Interviewer: What is the target?

Designer: It is a cupin from Alphaproteobacteria, possibly one domain of a larger protein. The binder is a nanobody.

Interviewer: The target sequence is: MTMPTVSLFEQAAELAHAVLADWGAVPEPLGDEISHTSGRILTGGGGQFPESGYWRCTPGSWRCEIARAEFCQFLEGECTYTSDDGEIIEIRGGDTAWFPEGWKGRCDVRRTMGKTYVIL

The starting nanobody is: QVKLEESGGGSVQTGGSLRLTCAASGRTDSIYSQGWFRQAPGKEREFVSGIMLIGGMIGYADSVKGRFTISRDNAKNTVDLQMNSLKPEDTAIYYCAATDRPKFLTDADSYDYWGQGTQVTVSS

Where do they meet?

Designer: The target's site combines strand residues, including Trp23, Ile41 and Glu51, with loops carrying Val26 to Glu28, Gly45 to Phe49, and Ala67 and Arg68. The nanobody approaches mainly through its CDR2 and CDR3 loops. Numbering is sequential along each chain, not an antibody scheme. All structures and changes in binding here are predictions, not measurements.

Interviewer: Each trial is compared with the parent sequence, the best design so far. True or false: Tyr32Trp/Gly59Phe weakens binding.

Designer: True, it is predicted to weaken. In the parent sequence, CDR1's Tyr32 grazes target Asp22 and Trp23, while CDR2's Gly59 grazes target Pro27 and Glu28. With both enlarged, the nanobody cannot be placed reliably, so there are no new contacts to interpret.

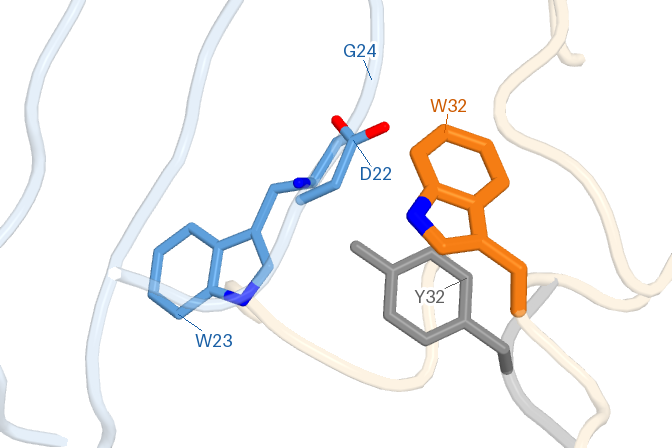
Tyr32Trp, with the old side chain gray, the new one orange, and target Asp22, Trp23 and Gly24 blue. Dashes in these pictures mark polar contacts in a single prediction; a bond that most other predictions lack is treated as absent in the text.

Interviewer: What is the expected outcome of Gly55Ala/Gly56Tyr?

Designer: Likely much improved, and this becomes the parent sequence. In CDR2, Ala55 keeps the backbone hydrogen bond to target Glu51 and adds contact with target Trp23. Gly56 has no steady partner, whereas Tyr56 lies against target Phe49, Ala67 and Arg68. Framework Tyr60 loses its backbone hydrogen bond to target Glu28. The added packing plausibly outweighs that, and replacing glycines may stiffen the loop, but neither mutation can be credited alone.

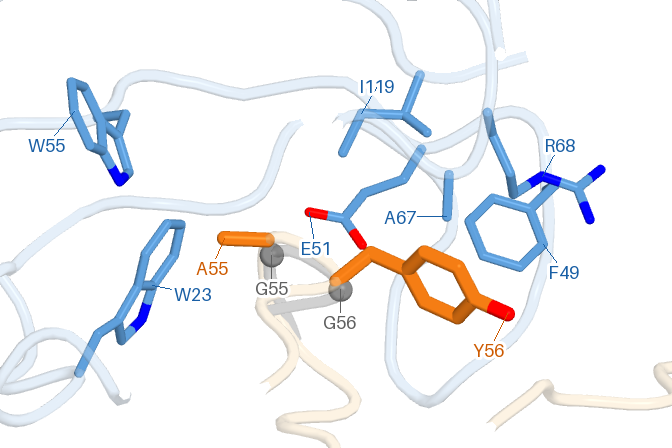
Gly55Ala/Gly56Tyr with target Trp23, Phe49, Glu51, Ala67 and Arg68.

Interviewer: What does Tyr32Phe/Tyr56Glu do to predicted binding?

Designer: Decline. In the new parent sequence, Tyr32 rests on target Trp23 and hydrogen-bonds to its backbone. Phe32, lacking the hydroxyl, keeps only the packing. Glu56 still touches target Arg68 but leaves Phe49 and Ala67, suggesting that an opposite charge is a poor substitute for a broad ring. Added hydrogen bonds from binder Tyr60 and Asn74 to target Glu28 and Gln48 do not rescue it.

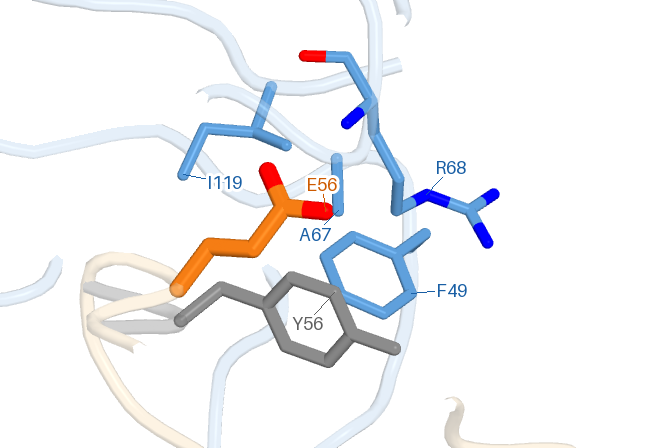
Tyr56Glu with target Phe49, Ala67, Arg68 and Ile119.

Interviewer: What verdict would you give Ala55Asn/Thr106Tyr?

Designer: Unfavourable; predicted binding goes down. Asn55 retains alanine's contacts and adds a hydrogen bond to target Trp55. In CDR3, Thr106 only brushes target Pro27, while Tyr106 covers Pro27 and Pro29. Binder Tyr60 also regains its bond to target Glu28. These gains leave the decline unexplained.

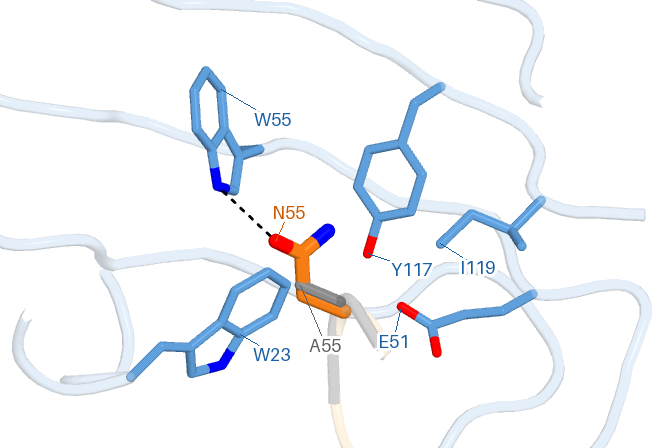
Ala55Asn with target Trp23, Glu51 and Trp55.

Interviewer: Does Gly59Tyr/Leu105Val bind more tightly than the parent sequence?

Designer: No; modelled binding is far weaker. Tyr59 presses on target Pro27 and Glu28, which glycine hardly reaches, while shortening CDR3's Leu105 removes its contact with Pro27. Binder Tyr56, Ile58 and Phe104 gain contacts with target Ile119, Ala67 and Pro27, respectively. Bulk at 59 may shift the fit, or leucine's reach may matter.

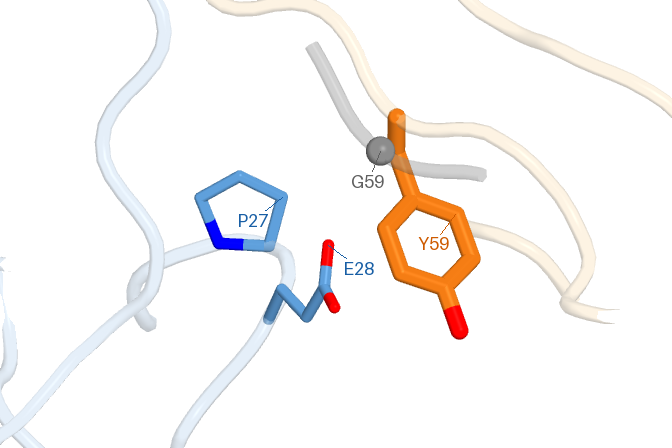
Gly59Tyr with target Pro27 and Glu28.

Interviewer: True or false: Leu53Phe/Pro102Ala makes a weaker binder.

Designer: True, by prediction. CDR2's Phe53, like leucine, sits against target Gly46 and forms backbone hydrogen bonds with Gly46 and Gly47. CDR3's Ala102, like proline, touches target Asp22 and Trp23. The contacts offer no explanation, though losing proline's rigidity could contribute.

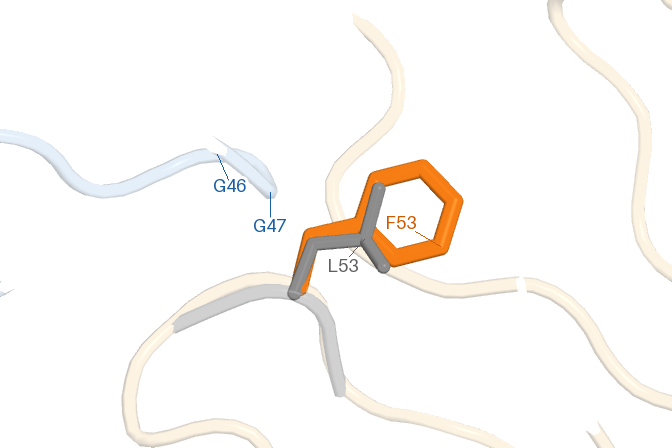
Leu53Phe with target Gly46 and Gly47.

Interviewer: How do you expect Tyr32Val/Gly59Met to compare with the parent sequence?

Designer: Likely impaired. Val32 gives up tyrosine's packing and hydrogen bond with target Trp23. Met59 makes fuller contact than glycine with target Pro27 and Glu28, without a net benefit. Either mutation could be responsible.

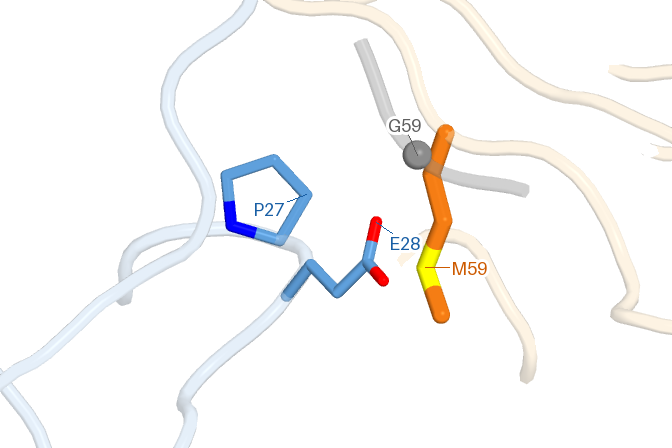
Gly59Met with target Pro27 and Glu28.

Interviewer: Give me a verdict on the effect of Gly59Glu/Phe104Ile.

Designer: Decline, and a large predicted one. In the parent sequence, CDR3's Phe104 rests on target Ala25, but the variant has no dependable placement. Glu59 would bring a negative charge near target Glu28, so repulsion is possible, as is a cost from removing the ring at 104.

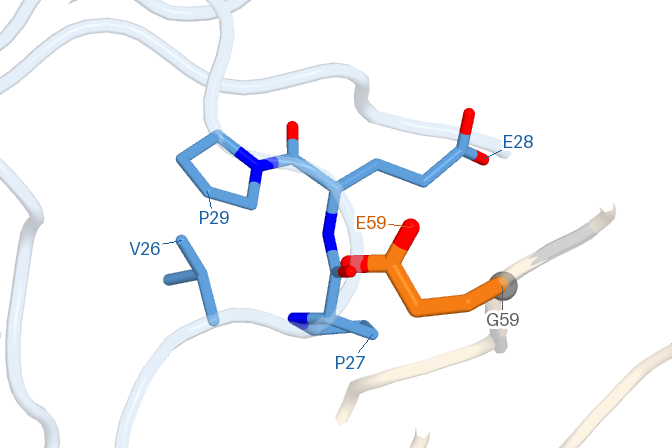
Gly59Glu, overlaid on the parent sequence's pose, with target Val26 to Pro29.

Interviewer: What is your verdict on Tyr32Phe/Pro102Phe?

Designer: Unfavourable; computed binding falls. Here Phe32 keeps neither of tyrosine's interactions with target Trp23. Phe102 touches target Trp23 and Gly24, where proline touches Asp22 and Trp23. The larger ring may alter how both loops sit around that tryptophan.

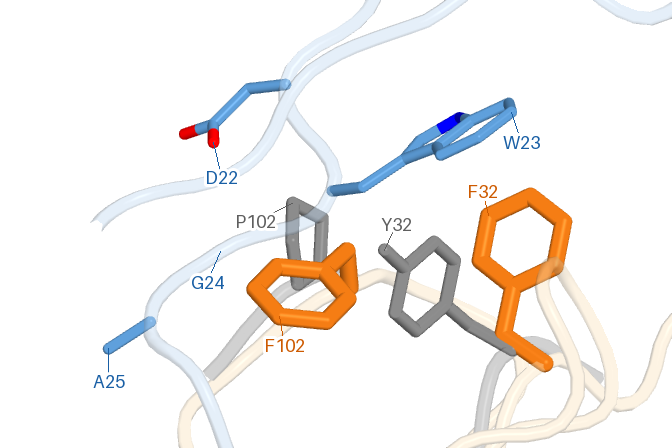
Tyr32Phe/Pro102Phe with target Asp22 to Ala25.

Interviewer: Does Tyr56Gln/Pro102Asn hold the target more tightly?

Designer: No; binding is predicted to be weaker. Gln56 hydrogen-bonds to target Glu70 and the backbones of Ala67 and Arg68, and touches Arg68 and Ile119, but leaves Phe49. Asn102 keeps proline's partners and adds a bond to target Asp22's backbone. Binder Met52, Asn74 and Phe104 gain packing, while Tyr32 lets go of target Trp23. Polar groups must shed water to pair up, so the new bonds may not repay the lost aromatic contact.

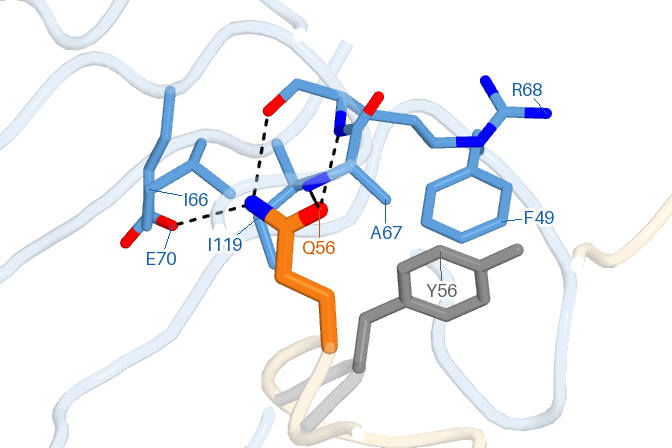
Tyr56Gln with target Phe49, Ala67, Arg68, Glu70 and Ile119.

Interviewer: True or false: Met52Ile/Tyr56Gly weakens binding.

Designer: True, and greatly in the prediction. In the parent sequence, CDR2's Met52 lightly touches target Trp23, Ala25, Pro27 and Thr37. The variant's position is uncertain, but Gly56 has no ring to offer target Phe49, Ala67 and Arg68. That is a plausible cause, although branching at 52 could also hurt.

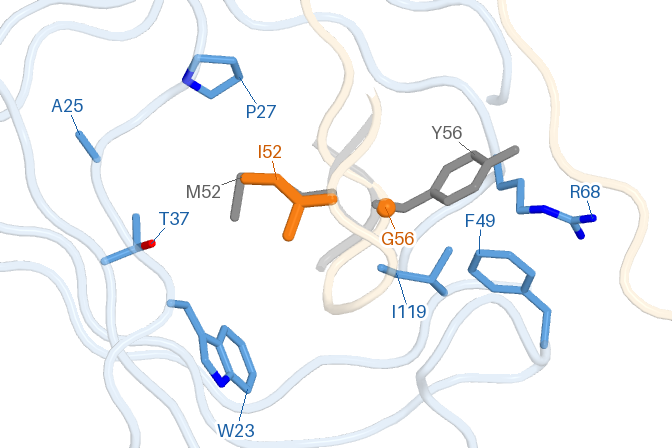
Met52Ile/Tyr56Gly with target Trp23, Pro27, Phe49 and Arg68.

Interviewer: What outcome is expected for Gly59Leu/Pro102Ala?

Designer: Likely impaired. Leu59 adds packing against target Pro27 and Glu28, and Ala102 retains proline's partners. However, binder Met57 loses target Val26, and binder Asn74 loses target Gln48. A side chain at 59 may gain contact at its neighbours' expense, but the proline is missing too.

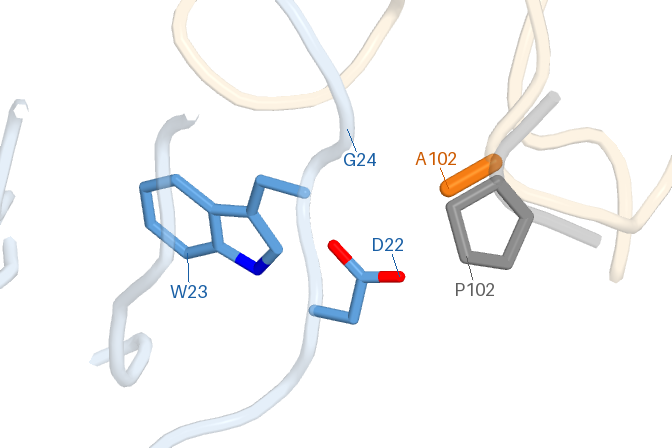
Pro102Ala with target Asp22, Trp23 and Gly24.

Interviewer: Sum up Ala55Thr/Gly59Asn.

Designer: Decline, predicted to be steep. No trustworthy bound arrangement emerges. Ala55 sits against target Trp23 with its backbone bonded to Glu51, so branched threonine might crowd that spot. Asn59 might equally disturb the approach to target Pro27 and Glu28.

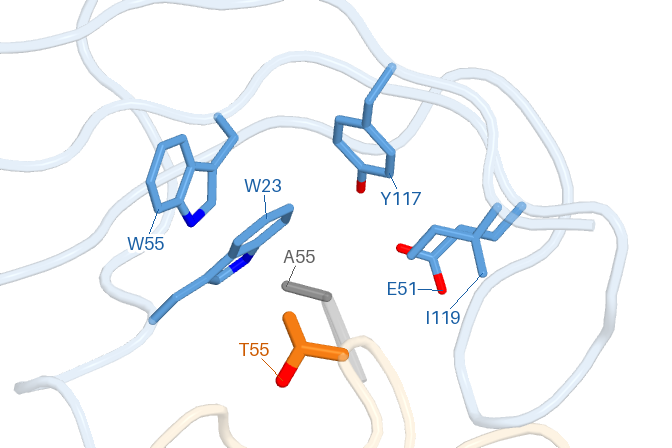
Ala55Thr with target Trp23, Glu51 and Trp55.

Interviewer: What verdict does Leu53Gln/Pro102Ala get?

Designer: Very unfavourable; predicted binding drops sharply. Gln53 keeps the packing and backbone bond with target Gly46 but loses the bond with Gly47. Ala102 retains its contacts, and binder Met52 gains target Trp23. Leu53Phe/Pro102Ala shares the alanine and suffers less, which suggests that position 53 tolerates a nonpolar side chain better than a polar one.

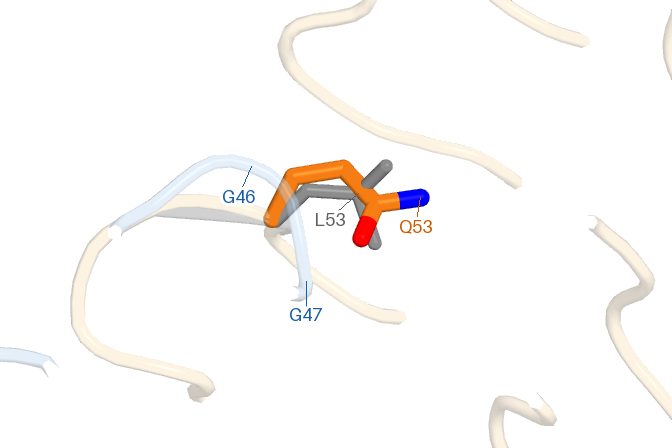
Leu53Gln with target Gly46 and Gly47.

Interviewer: Does Tyr32Thr/Ile54Leu bind more tightly than the parent sequence?

Designer: Yes, far more tightly by prediction, and both mutations carry forward. CDR2's Leu54 keeps isoleucine's contacts with target Trp23 and Ile41 and also reaches Gly45. Binder Met52 settles against target Pro27, while the backbones of binder Tyr60 and Lys103 gain hydrogen bonds to target Glu28 and Ala25. Thr32 gives up target Trp23, and binder Leu53 loses its bond to target Gly47, so neither interaction appears essential. Leucine branches farther from the backbone and may seat the loop better, but its effect cannot be separated from threonine's.

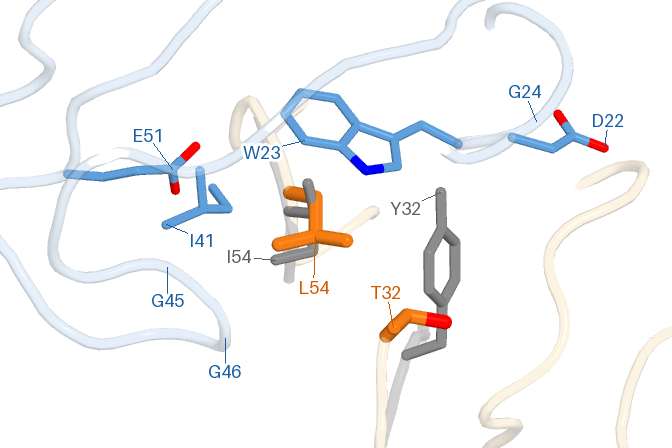
Tyr32Thr/Ile54Leu with target Trp23, Ile41 and Gly45.

Interviewer: True or false: Tyr56Glu/Gly59Phe weakens this new parent sequence's binding.

Designer: True; expected binding is much weaker, with no reliable placement. Glu56 removes the ring lying against target Phe49, Ala67 and Arg68, and Phe59 adds bulk near target Pro27 and Glu28. Each also appears in an earlier losing pair, so both are suspect.

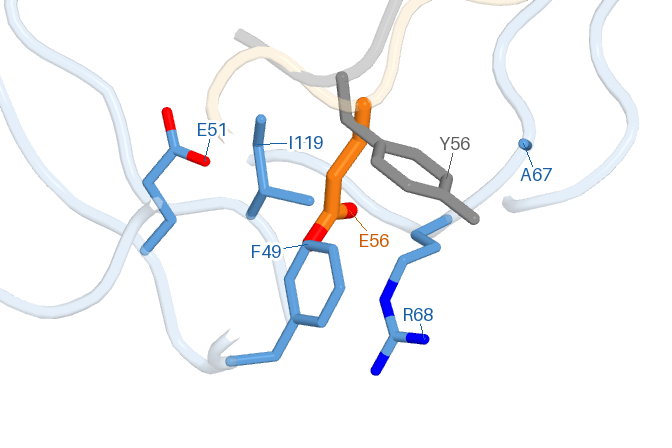
Tyr56Glu, overlaid on the parent sequence's pose, with target Phe49, Ala67 and Arg68.

Interviewer: Report the expected outcome of Leu53Ile/Ile58Val.

Designer: Likely severely impaired. Ile53 still touches target Gly46 but loses the backbone bond to it, and binder Lys103 loses its bond to target Ala25. CDR2's Val58 firms up a faint contact with target Ala67. Branching next to the backbone at 53 may distort the hydrogen-bond geometry, though valine could share the blame.

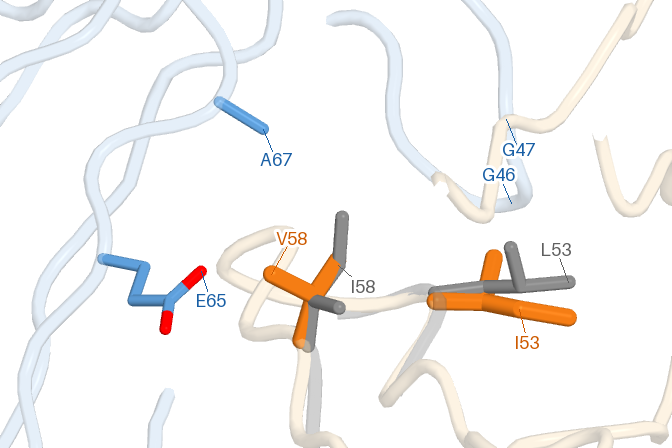
Leu53Ile/Ile58Val with target Gly46, Gly47, Glu65 and Ala67.

Interviewer: Which word describes the effect of Met52Tyr/Gly59Ile?

Designer: Decline, computed to be large. In the parent sequence, Met52 rests on target Pro27, and Gly59 skims Pro27 and Glu28. Two bulkier residues could crowd that loop, but the variant's placement is too uncertain to tell.

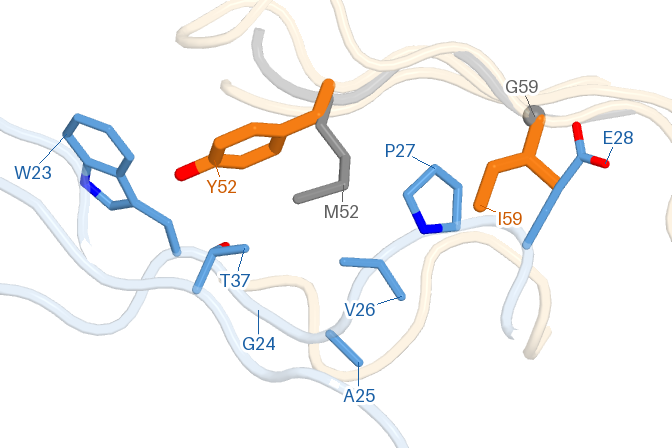
Met52Tyr/Gly59Ile, overlaid on the parent sequence's pose, with target Trp23 to Glu28 and Thr37.

Interviewer: Which design is best overall?

Designer: Tyr32Thr/Ile54Leu/Gly55Ala/Gly56Tyr, which has a confidently modelled interface and is predicted to bind far better than the start. Its sequence is: QVKLEESGGGSVQTGGSLRLTCAASGRTDSITSQGWFRQAPGKEREFVSGIMLLAYMIGYADSVKGRFTISRDNAKNTVDLQMNSLKPEDTAIYYCAATDRPKFLTDADSYDYWGQGTQVTVSS

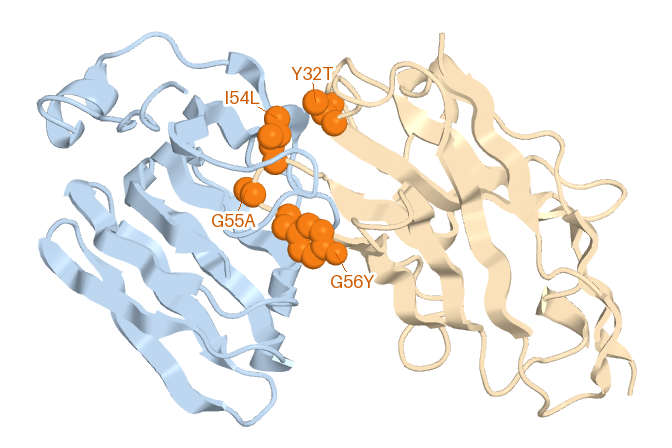
The whole final complex, with the target pale blue, the binder pale orange, and side chains that differ from the start as orange spheres.

Interviewer: What does this target want from a binder?

Designer: The predictions favour a largely nonpolar CDR2. That means leucine at 53 against target Gly46, leucine at 54 against Trp23, Ile41 and Gly45, and a small alanine at 55 beside Trp23. An aromatic tyrosine at 56 covers target Phe49, Ala67 and Arg68. Binder Met52 meets target Pro27, and Met57, never varied, meets Val26, Pro27 and Trp62.

In CDR3, they favour keeping Pro102 on target Trp23, Phe104 on target Ala25, Ile34 and His36, and Leu105 on target Pro27. Backbone hydrogen bonds join binder positions 53, 55, 60 and 103 to target Gly46, Glu51, Glu28 and Ala25, respectively. In the framework, Asn74 bonds to target Gly47, and Lys65 forms a salt bridge with target Glu28, though it lies near the like-charged target Arg63. Binder position 32 can be small, at least alongside Leu54.

They disfavour replacing the binder's Gly59, Tyr56 or Pro102, putting asparagine or threonine at 55, and putting glutamine or isoleucine at 53. Because the mutations come in pairs, each preference is an inference. Extra contacts or hydrogen bonds alone do not ensure better predicted binding.